# Reshaping a minibinder against the toxin RelE

The target is the addiction module toxin RelE from Enterobacterales: MSDTFKATLKFKALAKKEWDSLNPSIREKFAKVLKKRAASYEALTMPANRLSLQHNCYKIKLRNDGFRLAYTVTSDDAGNVRVTVTVVAVDRRDEIYEDLNRRLAGK

The starting design is a 73-residue minibinder: MKKPKHSVEEIMKNAEIFFEAIDEDGNPVYALAFALLKDENGKLREYFVEMKYNKKKGDYEIIYIYDLGELEQ

The predicted pose of the binder on its target:
Amino acid sequence: MSDTFKATLKFKALAKKEWDSLNPSIREKFAKVLKKRAASYEALTMPANRLSLQHNCYKIKLRNDGFRLAYTVTSDDAGNVRVTVTVVAVDRRDEIYEDLNRRLAGK
Amino acid sequence: MKKPKHSVEEIMKNAEIFFEAIDEDGNPVYALAFALLKDENGKLREYFVEMKYNKKKGDYEIIYIYDLGELEQ
């Protein structure tokens, strides 16, 4: 009796390594934001969080902790009721990942 | 000493997966969950739970539990 939106998670390989290296308290904070956003397609794809229209890429910022996470959203169906959220980068500093476009292209 | 936390089994039984991670082939590998359990004072206690998929069991197993404390609800 599933009648609602469902999001599935993926990690790009490098992003998973970055995620695993986080302090667990930071992973918990990202997880809470991810849980809230994963409630609907609209919450996942809020324009205020968008990094790229072409790649449907969005950012989570933990402003007090200095961490950022980037994810993309792809639809598994025509109605955006089943989507895949792919974490493409997690950084812990002001470092800019110059190859974010390459990571996005390498889906 | 007060009861500081619930057992792993109780937490696993109450964990609600909200995000299930898959590999490039679509196989389950990892999951994120939160669990809410009642403590001795009748207040809800929250746990953040990370799980790894165990193919031999055909089910998830907990790899980390983080006690988030009592909810203000």

All structures and binding outcomes here are computed predictions, untested by experiment.

## The first strand and the central face

The first mutant changes the binder's Phe18 to Asp, Ala21 to Val, Tyr64 to Ile and Leu68 to Val. Originally, Phe18 touches target Ala31, Leu34 and Lys35, Ala21 touches target Leu9 and Phe11, Leu68 meets target Glu28, and Tyr64 has no steady partner.

Predicted binding is stronger, making this the incumbent, the design on which new substitutions are made. Asp18 forms a salt bridge with target Lys35, Ile64 reaches target Pro24, and both valines keep their predecessors' partners. The charge pair may help, but the four effects cannot be separated.

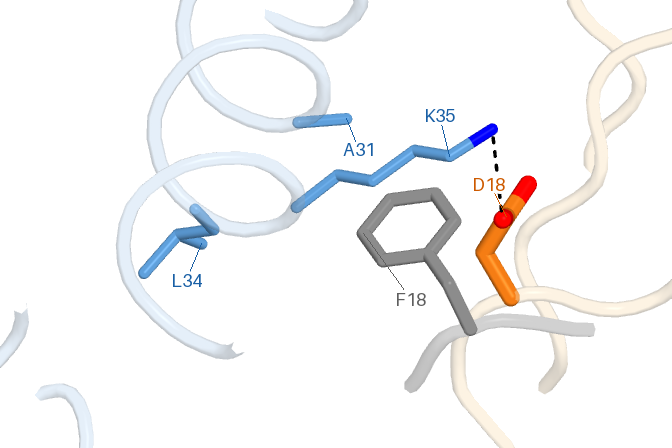
Phe18 to Asp near target Ala31, Leu34 and Lys35, with the old side chain gray, the new orange and the target blue. Dashes in these pictures mark polar contacts in a single prediction; only those that persist from model to model count as bonds in the text.

Next come Leu32 to Val and Val68 to Leu, at positions touching target Trp19 and Glu28 respectively. The pair is predicted to impair binding greatly. Leu68 still meets Glu28, but Val32 only grazes target Ala31, and binder Tyr30 loses target Phe11, suggesting a wider shift in packing.

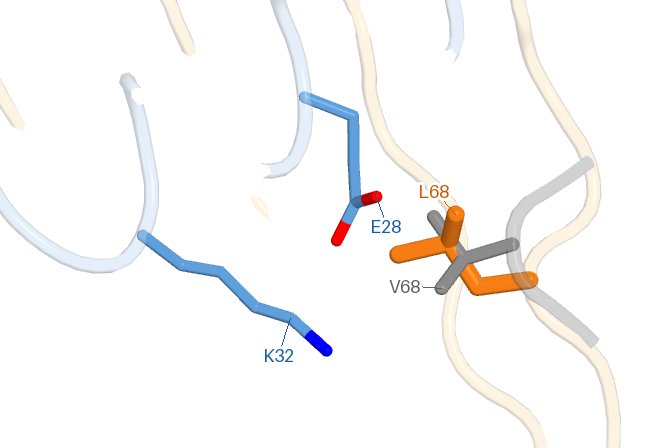
Val68 to Leu near target Glu28 and Lys32.

Phe34 to Tyr adds a hydroxyl to a ring lying against target Glu28, Ala31 and Lys32. This mutant is predicted to bind far worse. It cannot be placed reliably on RelE, so the cause is unclear.

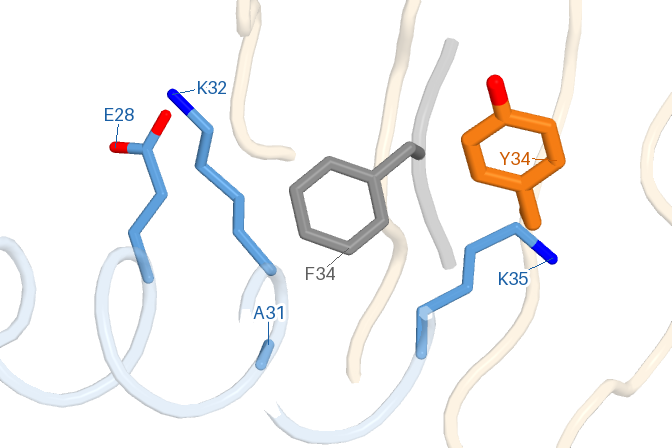
Phe34 to Tyr near target Glu28, Ala31, Lys32 and Lys35.

Leu32 to Ile reshapes the side chain touching target Trp19. Predicted binding is about the same, and the incumbent stays. Ile32 rests on target Ala31 instead, so one hydrophobic contact can apparently replace the other.

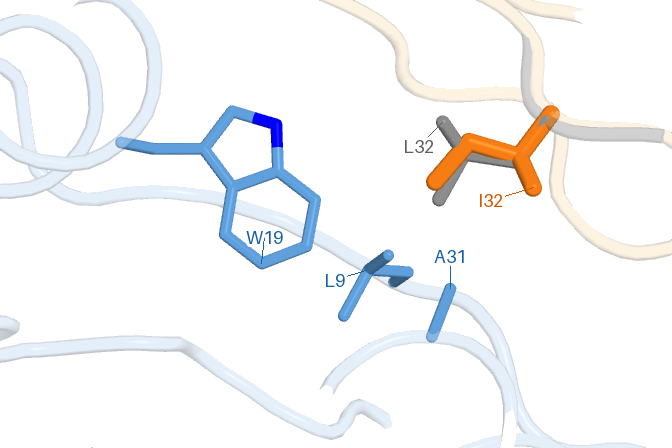
Leu32 to Ile near target Leu9, Trp19 and Ala31.

Another mutant combines Asp18 to Asn, Phe19 to Ile, Tyr30 to Pro and Glu50 to Val. The two acids pair with target Lys35 and Arg27. Phe19 covers target Leu9, Leu34, Lys35 and Ala38, and Tyr30 covers target Phe11, Lys16 and Trp19. The result is a far poorer predicted binder, with no dependable binding geometry. Removing two charges and two aromatic rings could be responsible, as could a proline disrupting the second strand.

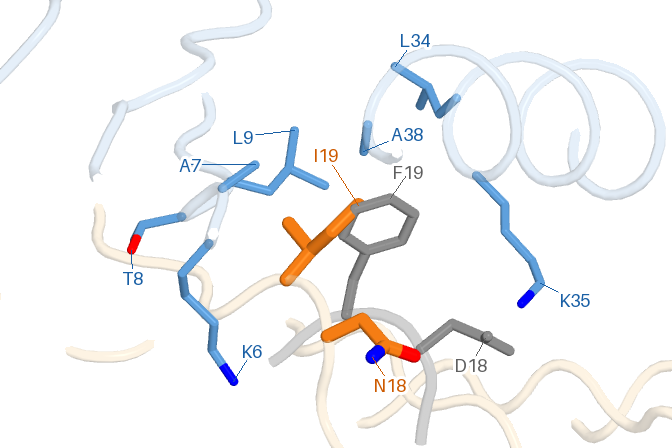
Phe19 to Ile and Asp18 to Asn near target Leu9, Leu34, Lys35 and Ala38.

## Around the fourth strand

Tyr66 to Lys replaces a ring spanning target Pro24, Ser25 and Glu28. Predicted binding is weaker. Lys66 keeps Ser25 and forms a salt bridge with Glu28 but loses Pro24, suggesting that broad packing is worth more here than a charge pair.

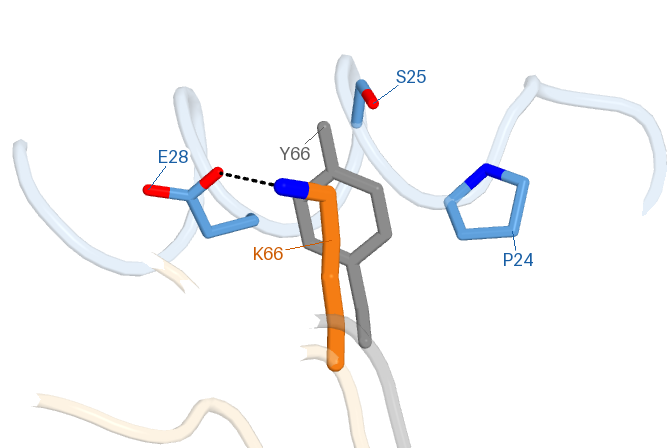
Tyr66 to Lys near target Pro24, Ser25 and Glu28.

Tyr66 to Asn replaces the same ring, alongside Ile22 to Trp at a position touching target Thr8 and Lys10. This is expected to be a weaker binder. Asn66 hydrogen-bonds to target Glu28 and the Pro24 backbone, while Trp22 only brushes Thr8. Lost packing at either site may outweigh the new bonds.

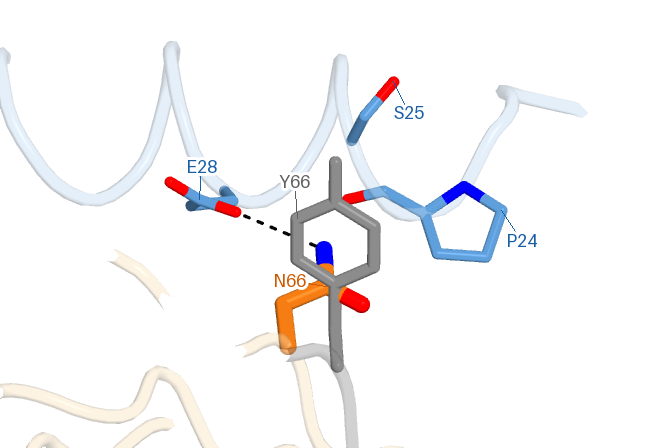
Tyr66 to Asn near target Pro24, Ser25 and Glu28.

Asp67 to Tyr, in the fourth strand, and Glu72 to Pro, in a loop, replace residues with no steady target contact. The pair is predicted to improve binding and joins the incumbent. Neither new residue engages RelE steadily, so direct contacts do not explain the gain. Binder Glu46 no longer sits near the like-charged target Glu28, which may ease repulsion.

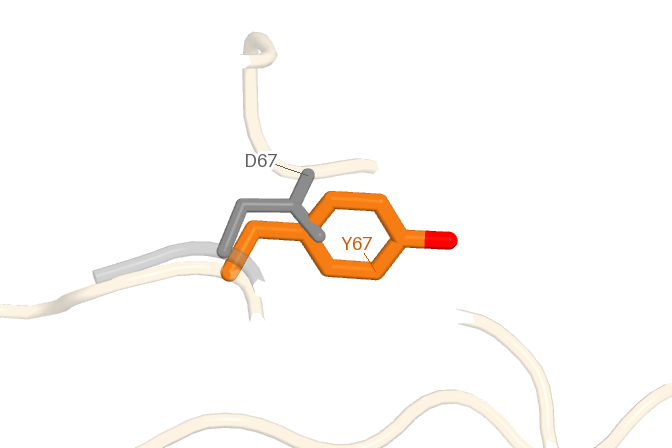
Asp67 to Tyr, with no target residue close enough to draw.

Asp18 to Leu and Val68 to Leu alter the partners of target Lys35 and Glu28 respectively. Predicted binding is far weaker, and no convincing complex emerges. Leucine cannot form the Lys35 salt bridge, though added bulk at position 68 may also matter.

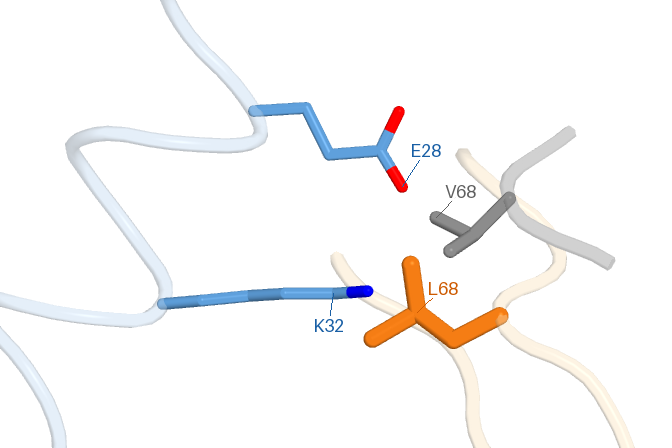
Val68 to Leu near target Glu28 and Lys32.

## The strand pairing and the helix-facing rings

Ile22 to Tyr, Phe34 to Leu, Phe48 to Tyr and Glu50 to Arg arrive together. Ile22 shares a backbone hydrogen bond with target Leu9, the phenylalanines cover target Arg27, Glu28, Ala31 and Lys32, and Glu50 pairs with Arg27. This mutant is predicted to bind much worse, and its placement is uncertain. Repulsion between the new arginine and target Arg27 is one of several possible causes.

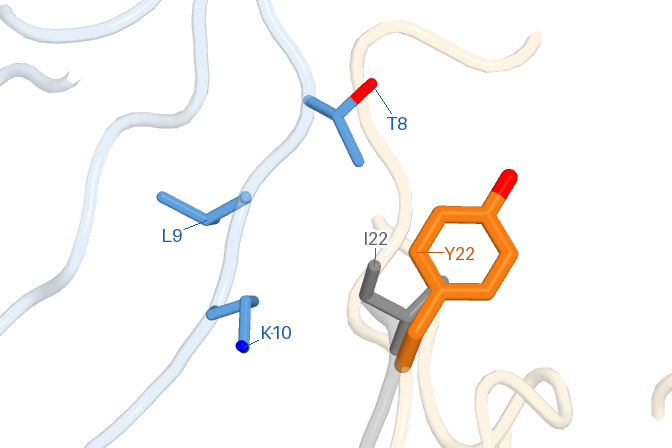
Ile22 to Tyr, overlaid on the earlier design's pose, near target Thr8, Leu9 and Lys10.

Glu20 to Pro changes a first-strand residue that only skims target Thr8 and Leu9. It yields a better predicted binder and the new incumbent. Pro20 makes a backbone hydrogen bond with Leu9. Proline has no amide hydrogen, so its carbonyl must be the acceptor, and its ring may hold the strand in a shape suited to pairing.

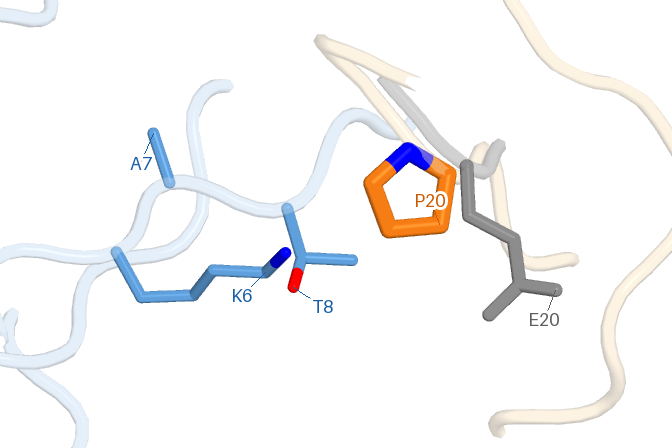
Glu20 to Pro near target Lys6, Ala7 and Thr8.

Phe34 to Tyr returns on this incumbent, where the ring touches target Glu28, Ala31, Lys32 and Lys35. Predicted binding is essentially unchanged, so Phe34 stays. Tyr34 hydrogen-bonds to Glu28 but loses Ala31 and Lys35, perhaps an even trade. Set beside its earlier result, this shows how much a substitution can depend on the surrounding sequence.

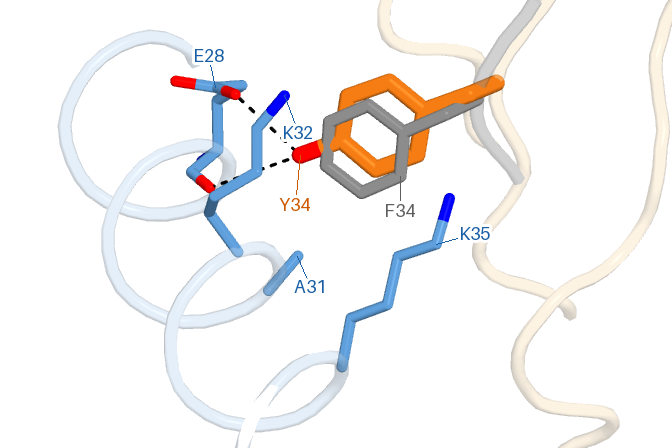
Phe34 to Tyr beside target Glu28, Ala31, Lys32 and Lys35.

Ile22 to His and Val68 to Lys replace hydrophobic residues, the first touching target Thr8, Leu9 and Lys10, the second target Glu28. Predicted binding is much weaker. His22 has no steady partner, Lys68 hardly reaches Glu28, and binder Pro20 also loses its bond to Leu9. The strand pairing appears to come undone.

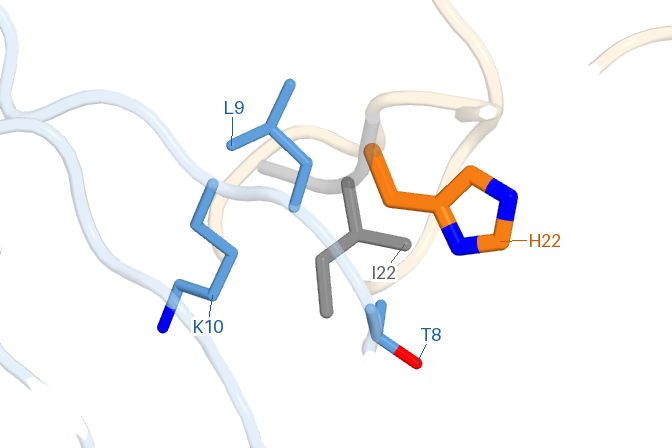
Ile22 to His near target Thr8, Leu9 and Lys10.

Ile22 to Trp revisits that strand position, now with Phe48 to Leu, which removes a ring from target Arg27, Glu28 and Ala31. The mutant is expected to be a far weaker binder and has no reliable docked arrangement. Tryptophan may be too bulky for its site, or leucine too small for the helix face.

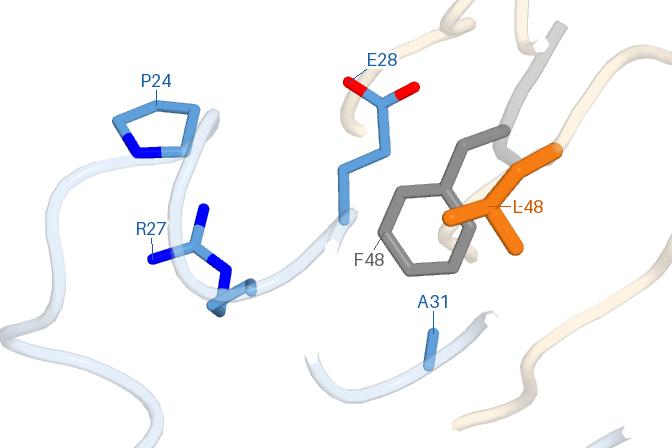
Phe48 to Leu near target Pro24, Arg27, Glu28 and Ala31.

Glu24 to His alters a loop residue that grazes target Lys10. Predicted binding hardly moves, and the incumbent stands. Histidine makes the same glancing contact, suggesting that this position contributes little.

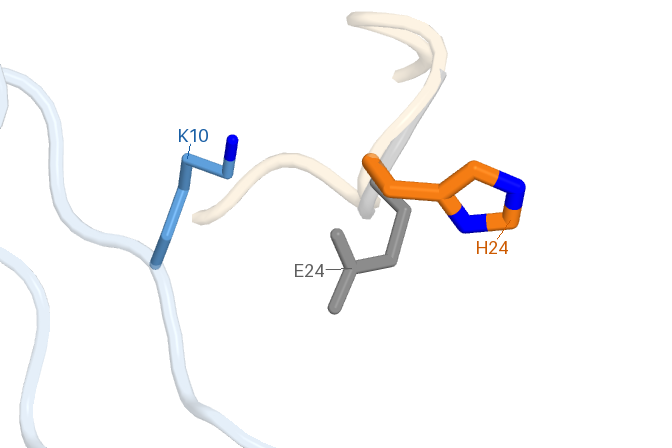
Glu24 to His near target Lys10.

Phe48 to Asp, on its own, replaces the ring over target Arg27, Glu28 and Ala31. It is predicted to impair binding severely, leaving no trustworthy model of the complex. Aspartate probably sacrifices hydrophobic coverage while bringing a negative charge near Glu28.

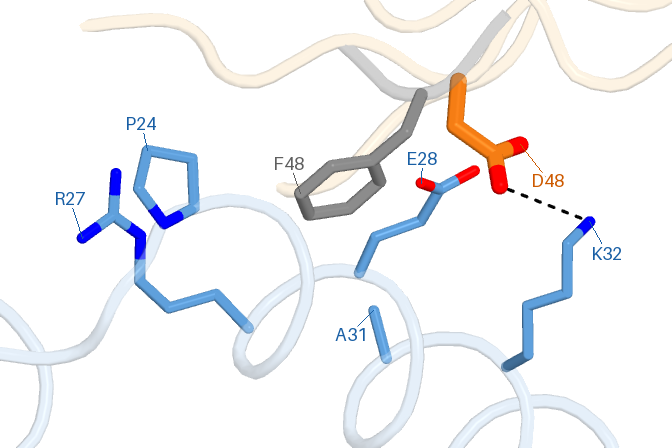
Phe48 to Asp near target Arg27, Glu28 and Ala31.

## Around the target's Trp19

Tyr30 to Trp enlarges a residue that lies against target Phe11, Lys16 and Trp19 and hydrogen-bonds to Trp19. The mutant is predicted to bind far worse. Trp30 still touches Lys16 and Trp19 but loses Phe11 and the hydrogen bond, so tyrosine's shape and hydroxyl seem to matter more than ring size.

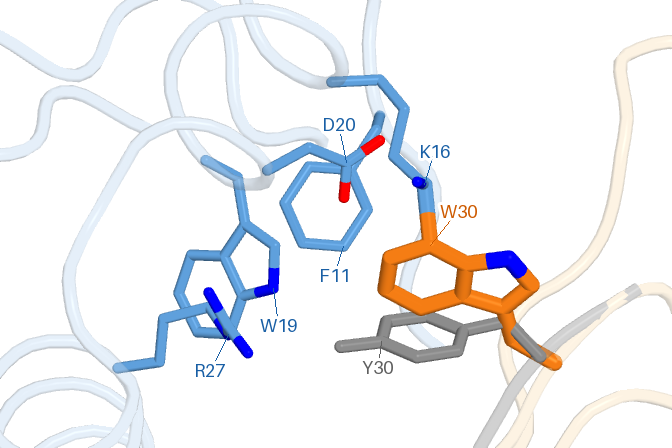
Tyr30 to Trp near target Phe11, Lys16 and Trp19.

Pro20 to Tyr, Leu32 to Pro, Tyr60 to Phe and Val68 to Leu come as a set. Pro20, Leu32 and Val68 contact target Leu9, Trp19 and Glu28 respectively, while Tyr60 has no steady partner. Predicted binding is far weaker. The Leu9 bond and Glu28 contact survive, but Pro32 shifts to target Ala31, and binder Tyr30 loses target Phe11 and Lys16. Proline may distort the strand carrying Tyr30, although its effect is not isolated.

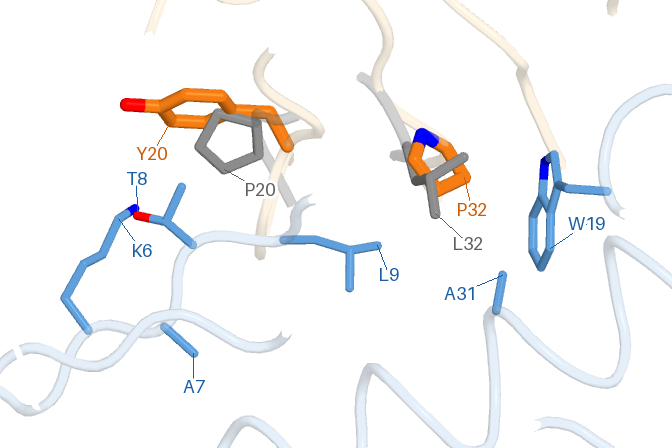
Pro20 to Tyr and Leu32 to Pro near target Leu9, Trp19 and Ala31.

Tyr30 to Phe, Glu50 to Asp, Tyr66 to Ala and Val68 to Ala trim side chains whose target partners include Trp19, Arg27, Ser25 and Glu28 respectively. This is a much poorer predicted binder. Asp50 keeps the salt bridge and gains a hydrogen bond to Trp19, and the Ala68 backbone bonds to target Lys32. However, Phe30 loses Trp19, Ala66 retains only target Pro24, and both backbone bonds to target Leu9 disappear. Together, the losses probably outweigh the gains.

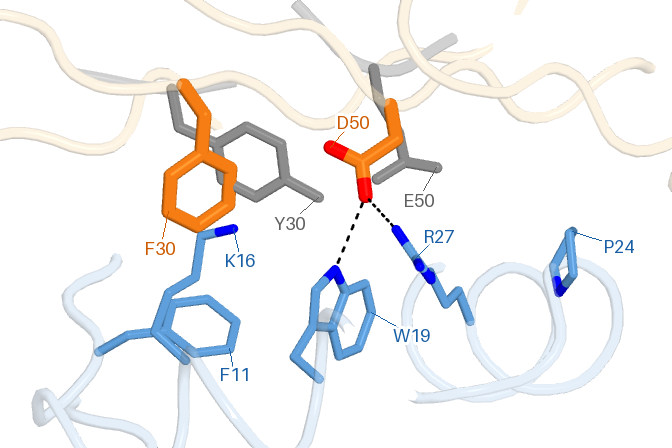
Tyr30 to Phe and Glu50 to Asp near target Phe11, Lys16, Trp19 and Arg27.

## The whole interface

The best design, predicted to bind far better than the start, is: MKKPKHSVEEIMKNAEIDFPVIDEDGNPVYALAFALLKDENGKLREYFVEMKYNKKKGDYEIIIIYYVGELPQ

It carries Phe18 to Asp, Glu20 to Pro, Ala21 to Val, Tyr64 to Ile, Asp67 to Tyr, Leu68 to Val and Glu72 to Pro.

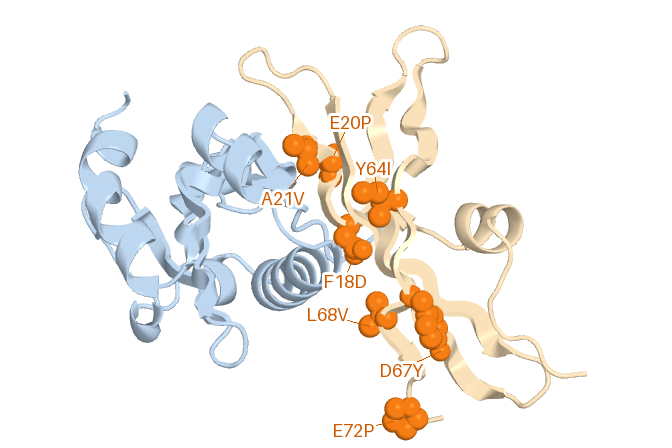
The final complex, with the target pale blue, the binder pale orange and side chains that differ from the start as orange spheres.

The predictions favor a binder whose first strand pairs with target Leu9 through the backbones of Pro20 and Ile22, supported by hydrophobic side chains at binder positions 19, 21 and 22. They favor Tyr30 against target Phe11, Lys16 and Trp19, leucine or isoleucine at binder position 32, and aromatic rings at 34, 48 and 66 over the target helix, with a compact valine at 68. Around this packing, binder acids Asp18, Glu46 and Glu50 meet target Lys35, Lys32 and Arg27 respectively.

The clearest things to avoid in the binder are aspartate at 48, tryptophan at 30 and lysine at 66, while tyrosine at 34 is neutral at best. Prolines in the second strand, aromatic residues at 22, leucine at 68 and loss of the acid at 18 also look unfavorable, though that evidence comes only from combined substitutions.